A phenylalanine sits at one end of a strand on the target, a MaoC family dehydratase from a Chloroflexota bacterium. The starting design, an 89-residue minibinder, laid its first strand alongside that one and rested a helix against the neighbouring target helices.

Target: MTDDLITEAMRGAIGRPSPPVTYDIEKGHIRRFVEAIGDANPLYRDGSAARAGRHGGIIAPPTFLRALNPAPLPVSPFQFGRLKPGFDAGSEWDYYHPVMAGDRITVTAVVEGYETRPGRNATLVFISILNTYTNQRGETVATQRSRSVLLGEQS

Starting binder: MPLMRIRYEFEYDDPNRVTLRIEVRSGSDVVEREVTFERDGDDLVIISVTISPIFDDEDDSDYHLLAIAREVKQILIDRLPDEVDFREL

Predicted structure:
């Protein structure tokens, strides 16, 4: 039963990068994100602090990358077979370079693996995905290792 | 070597609660939070908080918690009716 929850398509996706997704980072998009979270930090707004800062302009807050849509798909939901979408289990974000208004960010995703375990109401299949964020200069600005749960049979 | 590492984990206690464990590391500074959110109508209500010692710059940690708050609201929305207004986080 649990042996066939991870499809051959899912297994074949391990280590195979998704098609890339590219985002143009616009000043207005950053401002709307900053306003939505109620941020008082002047580095994320147009002003003297942003111009006087290390980067000479408006930067996106580190978590802005989480809000970019649409996300890359290293494995299609069509390929999950009997598994249903579940929940986010967390992430580890590493930030190497600031993201600036005017940047072009390209994201690829790759499945690193799966882990099956019993859950309270269903069999849980954890999927580990590495997202890599690269700017127009070829620099990796951030990585995200995410862990999500797919739901199998109700128990 | 990253300039900053943000590690977070979600733990689900019931359909209306999520516990967020977050660690923010920047240089030698480490800030840790454990916060449990519960949905109460259209609001997110914090029902428990565990705070480790604050090192030098608590303001950056609060920004990261607030930036993740949209994600917490989305998790609760996935468990709750469609009347939730995203703009209120």
């Amino acid at each position: 039963m649990t042996d066939d929850l991870i499809t051959e398509a899912m297994r074949g996706a391990i280590g195979r990068p998704s098609p890339p997704v590219t985002y143009d980072i616009e000043k207005g998009h950053i401002r709307r994100f900053v306003e939505a979270i109620g941020d008082a930090n002047p580095l994320y707004r147009d002003g003297s602090a942003a111009r006087a800062g290390r980067h000479g302009g408006i930067i996106a807050p580190p978590t802005f990358l989480r809000a970019l849509n649409p996300a890359p798909l290293p494995v299609s939901p069509f390929q999950f077979g009997r598994l249903k979408p579940g929940f986010d289990a967390g992430s580890e974000w590493d930030y190497y370079h600031p993201v600036m208004a005017g940047d072009r960010i390209t994201v690829t995703a790759v499945v690193e693996g799966y882990e099956t375990r019993p859950g309270r109401n269903a069999t849980l299949v954890f999927i580990s995905i590495l997202n890599t964020y690269t700017n127009q200069r070829g620099e990796t600005v951030a990585t995200q290792r995410s862990r999500s749960v797919l739901l199998g049979e109700q128990s | 070597m990253p300039l900053m590492r943000i590690r977070y984990e979600f733990e689900y206690d019931d359909p209306n609660r999520v516990t967020l464990r977050i660690e923010v590391r920047s240089g030698s500074d480490v800030v840790e939070r454990e916060v449990t959110f519960e949905r109460d109508g259209d609001d997110l209500v914090i029902i428990s908080v565990t705070i480790s010692p604050i090192f030098d710059d608590e303001d950056d940690s609060d920004y990261h918690l607030l930036a993740i708050a949209r994600e917490v609201k989305q998790i609760l929305i996935d468990r709750l009716p469609d009347e939730v207004d995203f703009r209120e986080l």

The structures and outcomes here are all predictions, with no measured affinities behind them. Every swap was made in the binder, and each variant was compared with the baseline, the best design up to that point.

## Variant 1: Pro2, Glu71 and Arg79

The swaps were Pro2 to Val, Glu71 to Asp and Arg79 to Phe. Pro2 lay against target Asp94 and Tyr96, Glu71 formed a salt bridge with target Arg66, and Arg79 grazed target Phe87. The complex was predicted to form about as readily, so the starting design remained the baseline. In a shifted pose, Val2 kept the proline's contacts and Phe79 found no partner. Asp71 traded the bridge for target Ile37 and the like-charged Asp39, a loss perhaps offset by binder Ile75 meeting target Phe33 and Thr63.

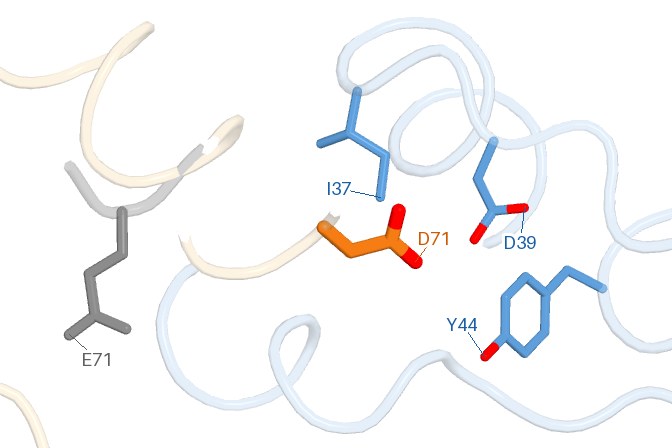
Glu71 to Asp near target Ile37, Asp39 and Tyr44, with the old binder laid onto the new pose, the old side chain gray, the new one orange and target residues blue. These views use one predicted model apiece and draw its polar contacts as dashes; the text goes by what most predictions agree on, which may be fewer bonds.

## Variant 2: His64

His64, a loop residue resting on target Pro62, went to Met. This variant was about level with the baseline in predicted binding and was not kept. The pose moved, but methionine covered the same proline, probably an even exchange.

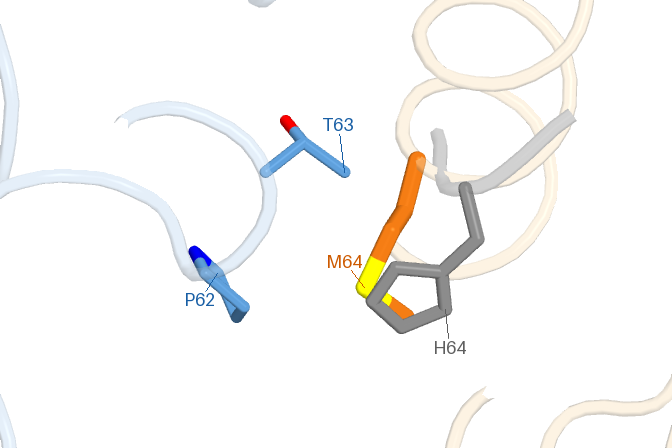
His64 to Met beside target Pro62 and Thr63.

## Variant 3: Arg5, Phe10 and Arg79

This variant combined Arg5 to Leu, Phe10 to Leu and Arg79 to Tyr. Arg5 bridged to target Glu92 and Asp94, Phe10 covered target Asp88, Ala89 and Gly90, and Arg79 brushed target Phe87. Once these were introduced, the binder was predicted to be weaker. Leu5 could not form salt bridges, Leu10 kept its backbone pairing but missed Gly90, and Tyr79 only skimmed target Gly86. Losing the charge pairs may have hurt, though no swap was isolated.

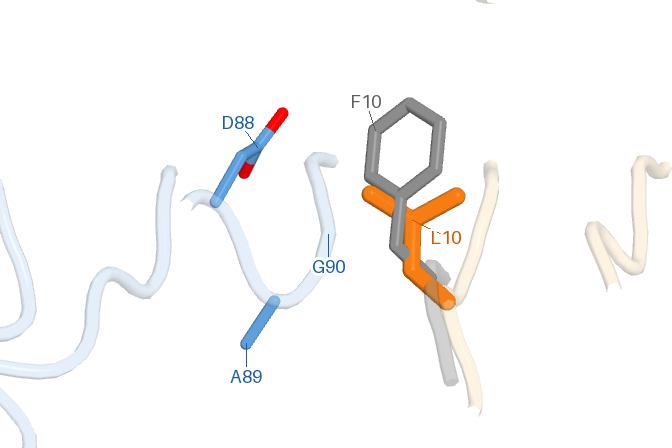
Phe10 to Leu with target Asp88, Ala89 and Gly90.

## Variant 4: Tyr12

Tyr12 to Asp replaced a loop residue that leaned on target Phe87 and hydrogen-bonded to the backbone of target Asp88. The computed effect was to reduce binding. Asp12 held no lasting contact, and the pose shifted. A short carboxylate presumably could replace neither the ring nor the reach of its hydroxyl.

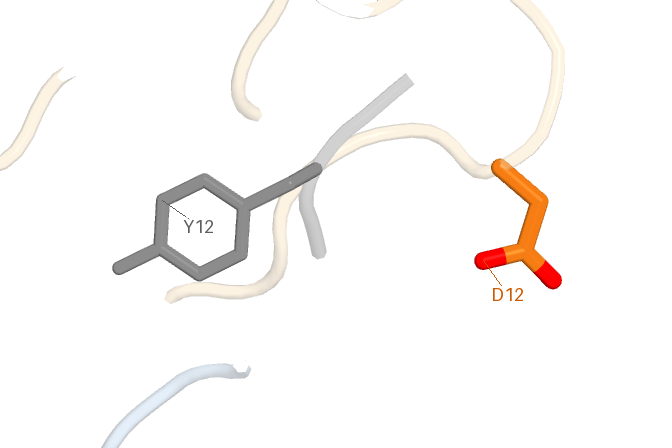
Tyr12 to Asp, with the old binder laid onto the new pose and no target residue near enough to draw.

## Variant 5: Met4, Glu71 and Arg79

Here Met4 went to Phe, Glu71 to Thr and Arg79 to Thr. Met4 paired with target Tyr95, Glu71 bridged to target Arg66, and Arg79 was at the fringe of target Phe87. Together they left modelled binding about unchanged and were not kept. With the pose shifted, Phe4 retained Tyr95 and added target Pro62, Thr71 hydrogen-bonded to target Thr63, and Thr79 had no partner. The new contacts may have balanced the lost bridge.

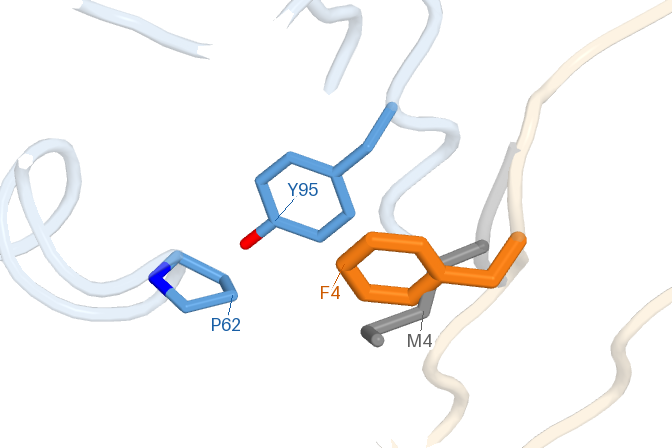
Met4 to Phe with target Pro62 and Tyr95.

## Variant 6: Ala67

Ala67, on the helix and tucked against target Ile37 and Thr63, became Leu. The complex was expected to form about as readily, and the baseline stood. Leucine only grazed Ile37, while binder Glu71 took up Thr63. The binder seems to have shifted to accommodate the bulk without profiting from it.

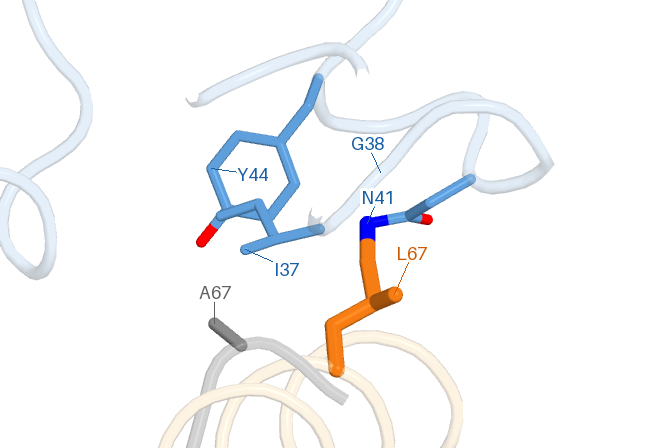
Ala67 to Leu near target Ile37, Gly38, Asn41 and Tyr44, with the old binder laid onto the new pose.

## Variant 7: Pro2, Met4 and Tyr8

Pro2 to Asp, Met4 to Trp and Tyr8 to Asp all lay along the strand pairing. Pro2 touched target Asp94 and Tyr96, Met4 paired with target Tyr95, and Tyr8 lay over target Gly90 and paired with Ser91. This variant was predicted to be a far weaker binder, and it could not be placed reliably on the target. Adding acids along an already acidic target strand, losing the tyrosine ring or crowding in a tryptophan could each have contributed.

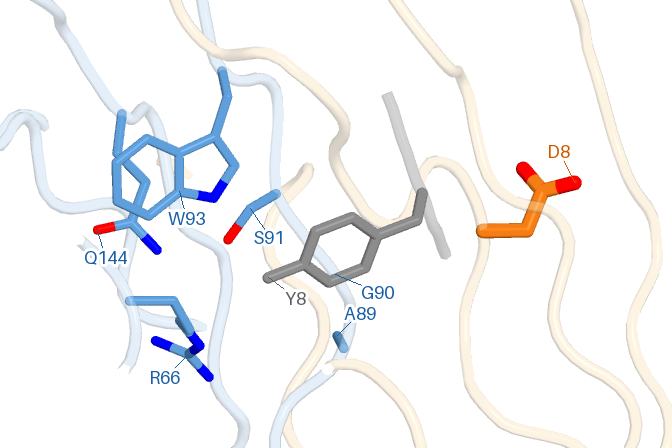
Tyr8 to Asp, laid onto the earlier pose, near target Arg66, Gly90, Ser91 and Trp93.

## Variant 8: Ala67, Glu83 and Val84

The helix received Ala67 to Gln, Glu83 to Gln and Val84 to Arg. Ala67 sat against target Ile37 and Thr63, while the other two made no stable contact. With these in place, the binder was predicted to be tighter, and all three passed into a new baseline. Gln83 settled on target Phe87, Gln67 brushed target Gly38 and Asp39, and Arg84 stayed unengaged. The pose shifted, bringing binder Pro15 against target Arg120 and binder Glu71 close to the like-charged Asp39. Engaging Phe87 and Arg120 plausibly helped, but no single swap can take the credit.

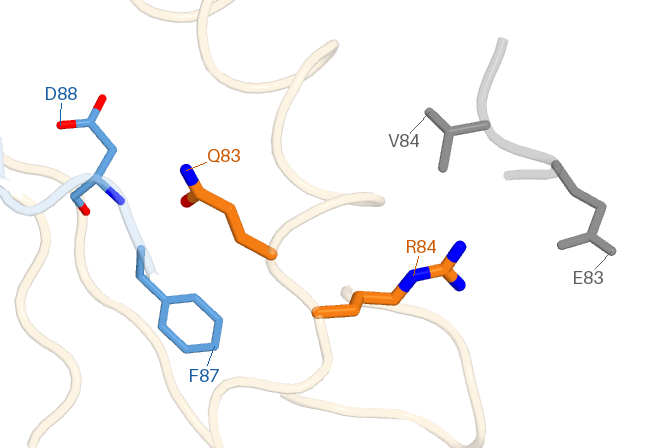
Glu83 to Gln and Val84 to Arg near target Phe87 and Asp88, with the old binder laid onto the new pose.

## Variant 9: Phe86

Phe86, late in the helix, lay against target Phe87 in the new baseline and was swapped to Pro. The modelled effect was to reduce binding. Pro86 lost that contact and the pose moved, parting binder Pro15 from target Arg120. The missing ring was a likely cause, and proline may also have disturbed the helix.

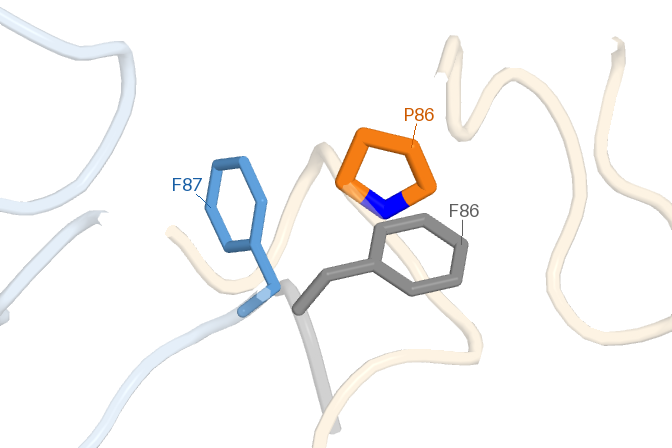
Phe86 to Pro beside target Phe87.

## Variant 10: Phe86

Phe86 to Leu put a branched aliphatic side chain in place of the ring touching target Phe87. This swap lowered predicted binding. Leucine is hydrophobic and suits a helix, yet it did not hold Phe87, suggesting that the ring's reach or flat face mattered.

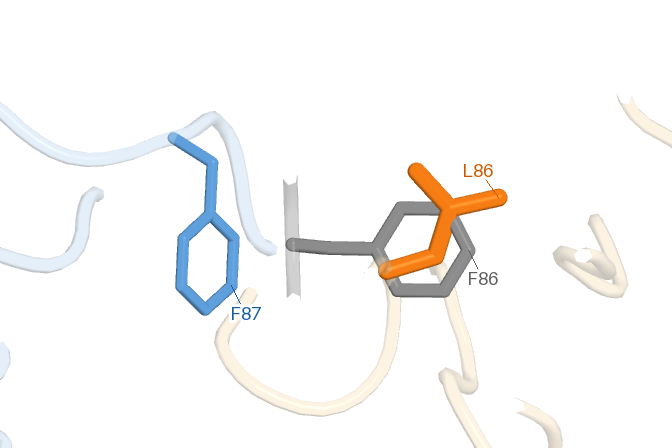
Phe86 to Leu beside target Phe87.

## Variant 11: Ser26, Asp82 and Leu89

The swaps were Ser26 to Ala, Asp82 to Arg and Leu89 to Ala. Only Leu89, the binder's last residue, was engaged: it nestled against target Phe87 and Leu124 and made backbone hydrogen bonds with target Arg120 and Asn121. The complex was predicted to form less readily. Ala89 kept only Phe87, and the other two positions remained free. The loosened terminus was the likeliest cause, although it was not changed alone.

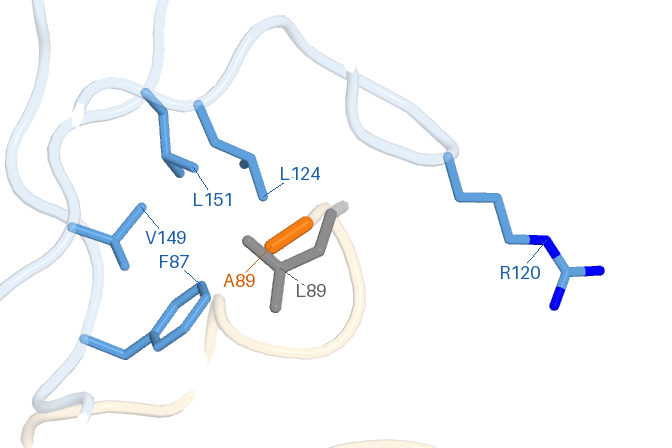
Leu89 to Ala among target Phe87, Arg120, Leu124, Val149 and Leu151.

## Variant 12: Leu89

Leu89 to Tyr enlarged the residue lodged by target Phe87 and Leu124. This variant was a weaker predicted binder than the baseline. Tyrosine touched Phe87 and target Leu151 but, like alanine, gave up Leu124 and the backbone bonds to target Arg120 and Asn121. Leucine's size and shape apparently let side chain and backbone engage together.

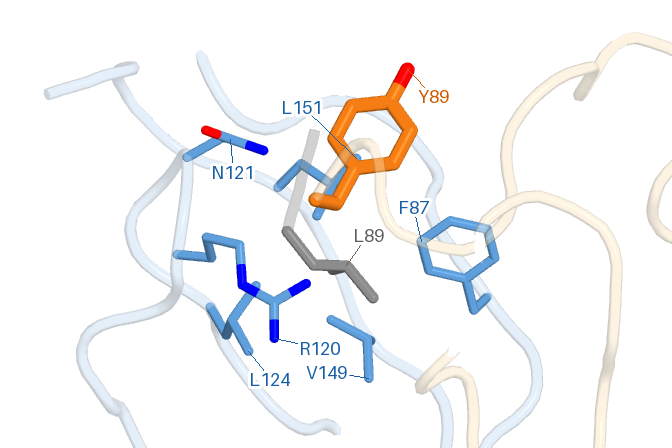
Leu89 to Tyr among target Phe87, Arg120, Asn121, Leu124 and Leu151.

## Variant 13: Tyr8

Tyr8 went to Glu. In this baseline the tyrosine covered target Arg66, Gly90 and Ser91 and hydrogen-bonded to Arg66 and Ser91. Once glutamate was introduced, the modelled binder became weaker. Glu8 kept the Ser91 backbone pairing and formed a salt bridge with Arg66, but the pose shifted and binder Phe10 lost its backbone bond to target Ala89. A charge pair seemed a poor substitute for a ring shielding the paired strands.

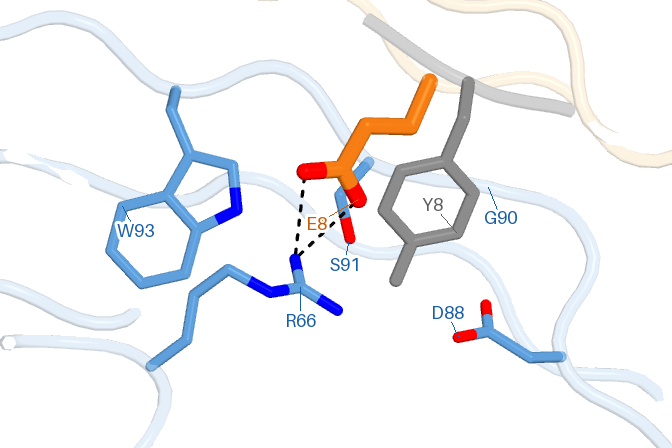
Tyr8 to Glu with target Arg66, Asp88, Gly90, Ser91 and Trp93.

## Variant 14: Phe86

Phe86 to Lys set a flexible, charged chain where the ring had met target Phe87. The predicted effect was to reduce binding. The pose shifted and lysine found no lasting partner. As with proline and leucine, the lost aromatic contact was the simplest explanation.

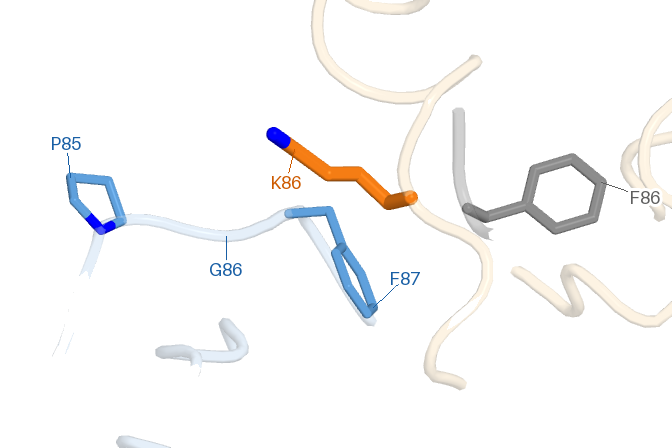
Phe86 to Lys near target Pro85, Gly86 and Phe87.

## Variant 15: Tyr12

Tyr12 to Glu changed a residue that touched target Phe87, bonded to the target Asp88 backbone and now also reached target Arg120 through its own backbone. The swap weakened computed binding. In a shifted pose, Glu12 only skimmed Phe87 and made neither hydrogen bond. Its extra length over aspartate apparently could not make up for the ring.

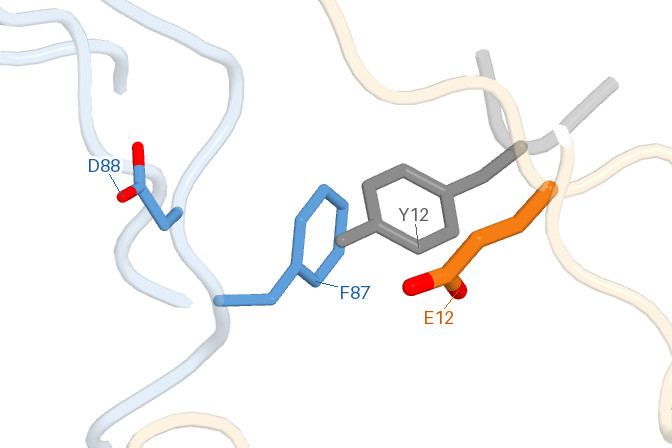
Tyr12 to Glu near target Phe87 and Asp88.

## Variant 16: Ile75

Ile75, on the helix face against target Ile37 and Thr63, became Met. The complex was expected to form less readily. Methionine held neither contact, perhaps being too flexible to sit as the branched isoleucine had. Binder Pro15 also left target Arg120, as it had in every variant made from this baseline so far.

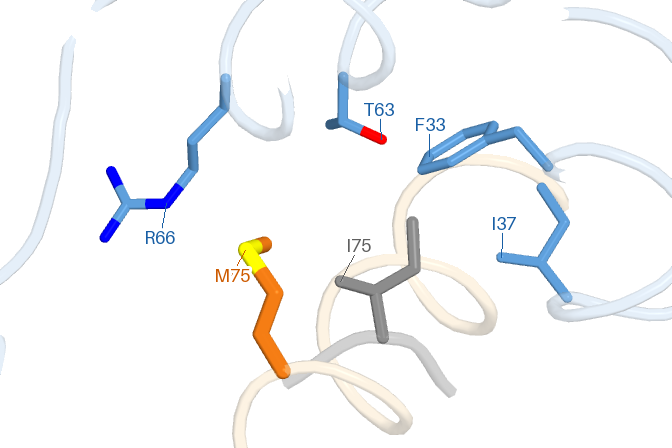
Ile75 to Met near target Phe33, Ile37, Thr63 and Arg66.

## Variant 17: His64

His64, which by now only brushed target Tyr44, was swapped to Ser. This variant was a stronger predicted binder and became the baseline. Serine itself made no stable contact, but nearby binder Asp62 gained a backbone hydrogen bond to target Asn41 and leaned on target Leu43. Binder Tyr8 reached target Asp88, and binder Arg79 no longer sat close to the like-charged target Arg66. A smaller residue may have let the loop settle closer, which the bulkier methionine, tried in the earlier pose, had not achieved.

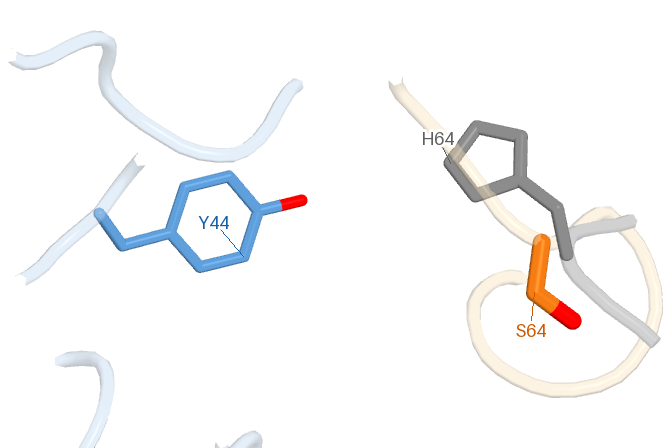
His64 to Ser near target Tyr44.

## The final design

The best design overall was variant 17, carrying His64 to Ser, Ala67 to Gln, Glu83 to Gln and Val84 to Arg. It was predicted to bind better than the start, with a confidently modelled interface.

Final binder: MPLMRIRYEFEYDDPNRVTLRIEVRSGSDVVEREVTFERDGDDLVIISVTISPIFDDEDDSDYSLLQIAREVKQILIDRLPDQRDFREL

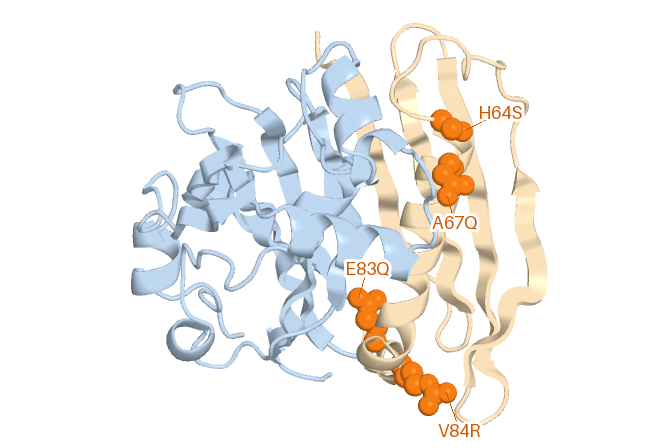
The whole final complex, with the target pale blue, the binder pale orange and the side chains that differ from the start as orange spheres.

## What this target wants

The predictions favor a binder strand paired with the target from Ala89 to Tyr95, with tyrosine at binder position 8 covering target Gly90 and Ser91. Binder Arg5 and Arg7 complement target Glu92 and Asp94, though neither was tested alone. Target Phe87 is best surrounded by aromatic rings at binder positions 12 and 86 and by leucine at 89, whose backbone also holds target Arg120 and Asn121. Isoleucine suits binder position 75, against target Thr63, and a small residue at 64 appears to let binder Asp62 reach target Asn41, Arg54 and His55. Gln67, Gln83 and Arg84 are supported only as a set, while the binder's 71 and 79 tolerated change in the starting pose.

The models argue against acids at binder positions 8 and 12, giving up the ring at 86, methionine at 75, and a much smaller or larger residue at 89.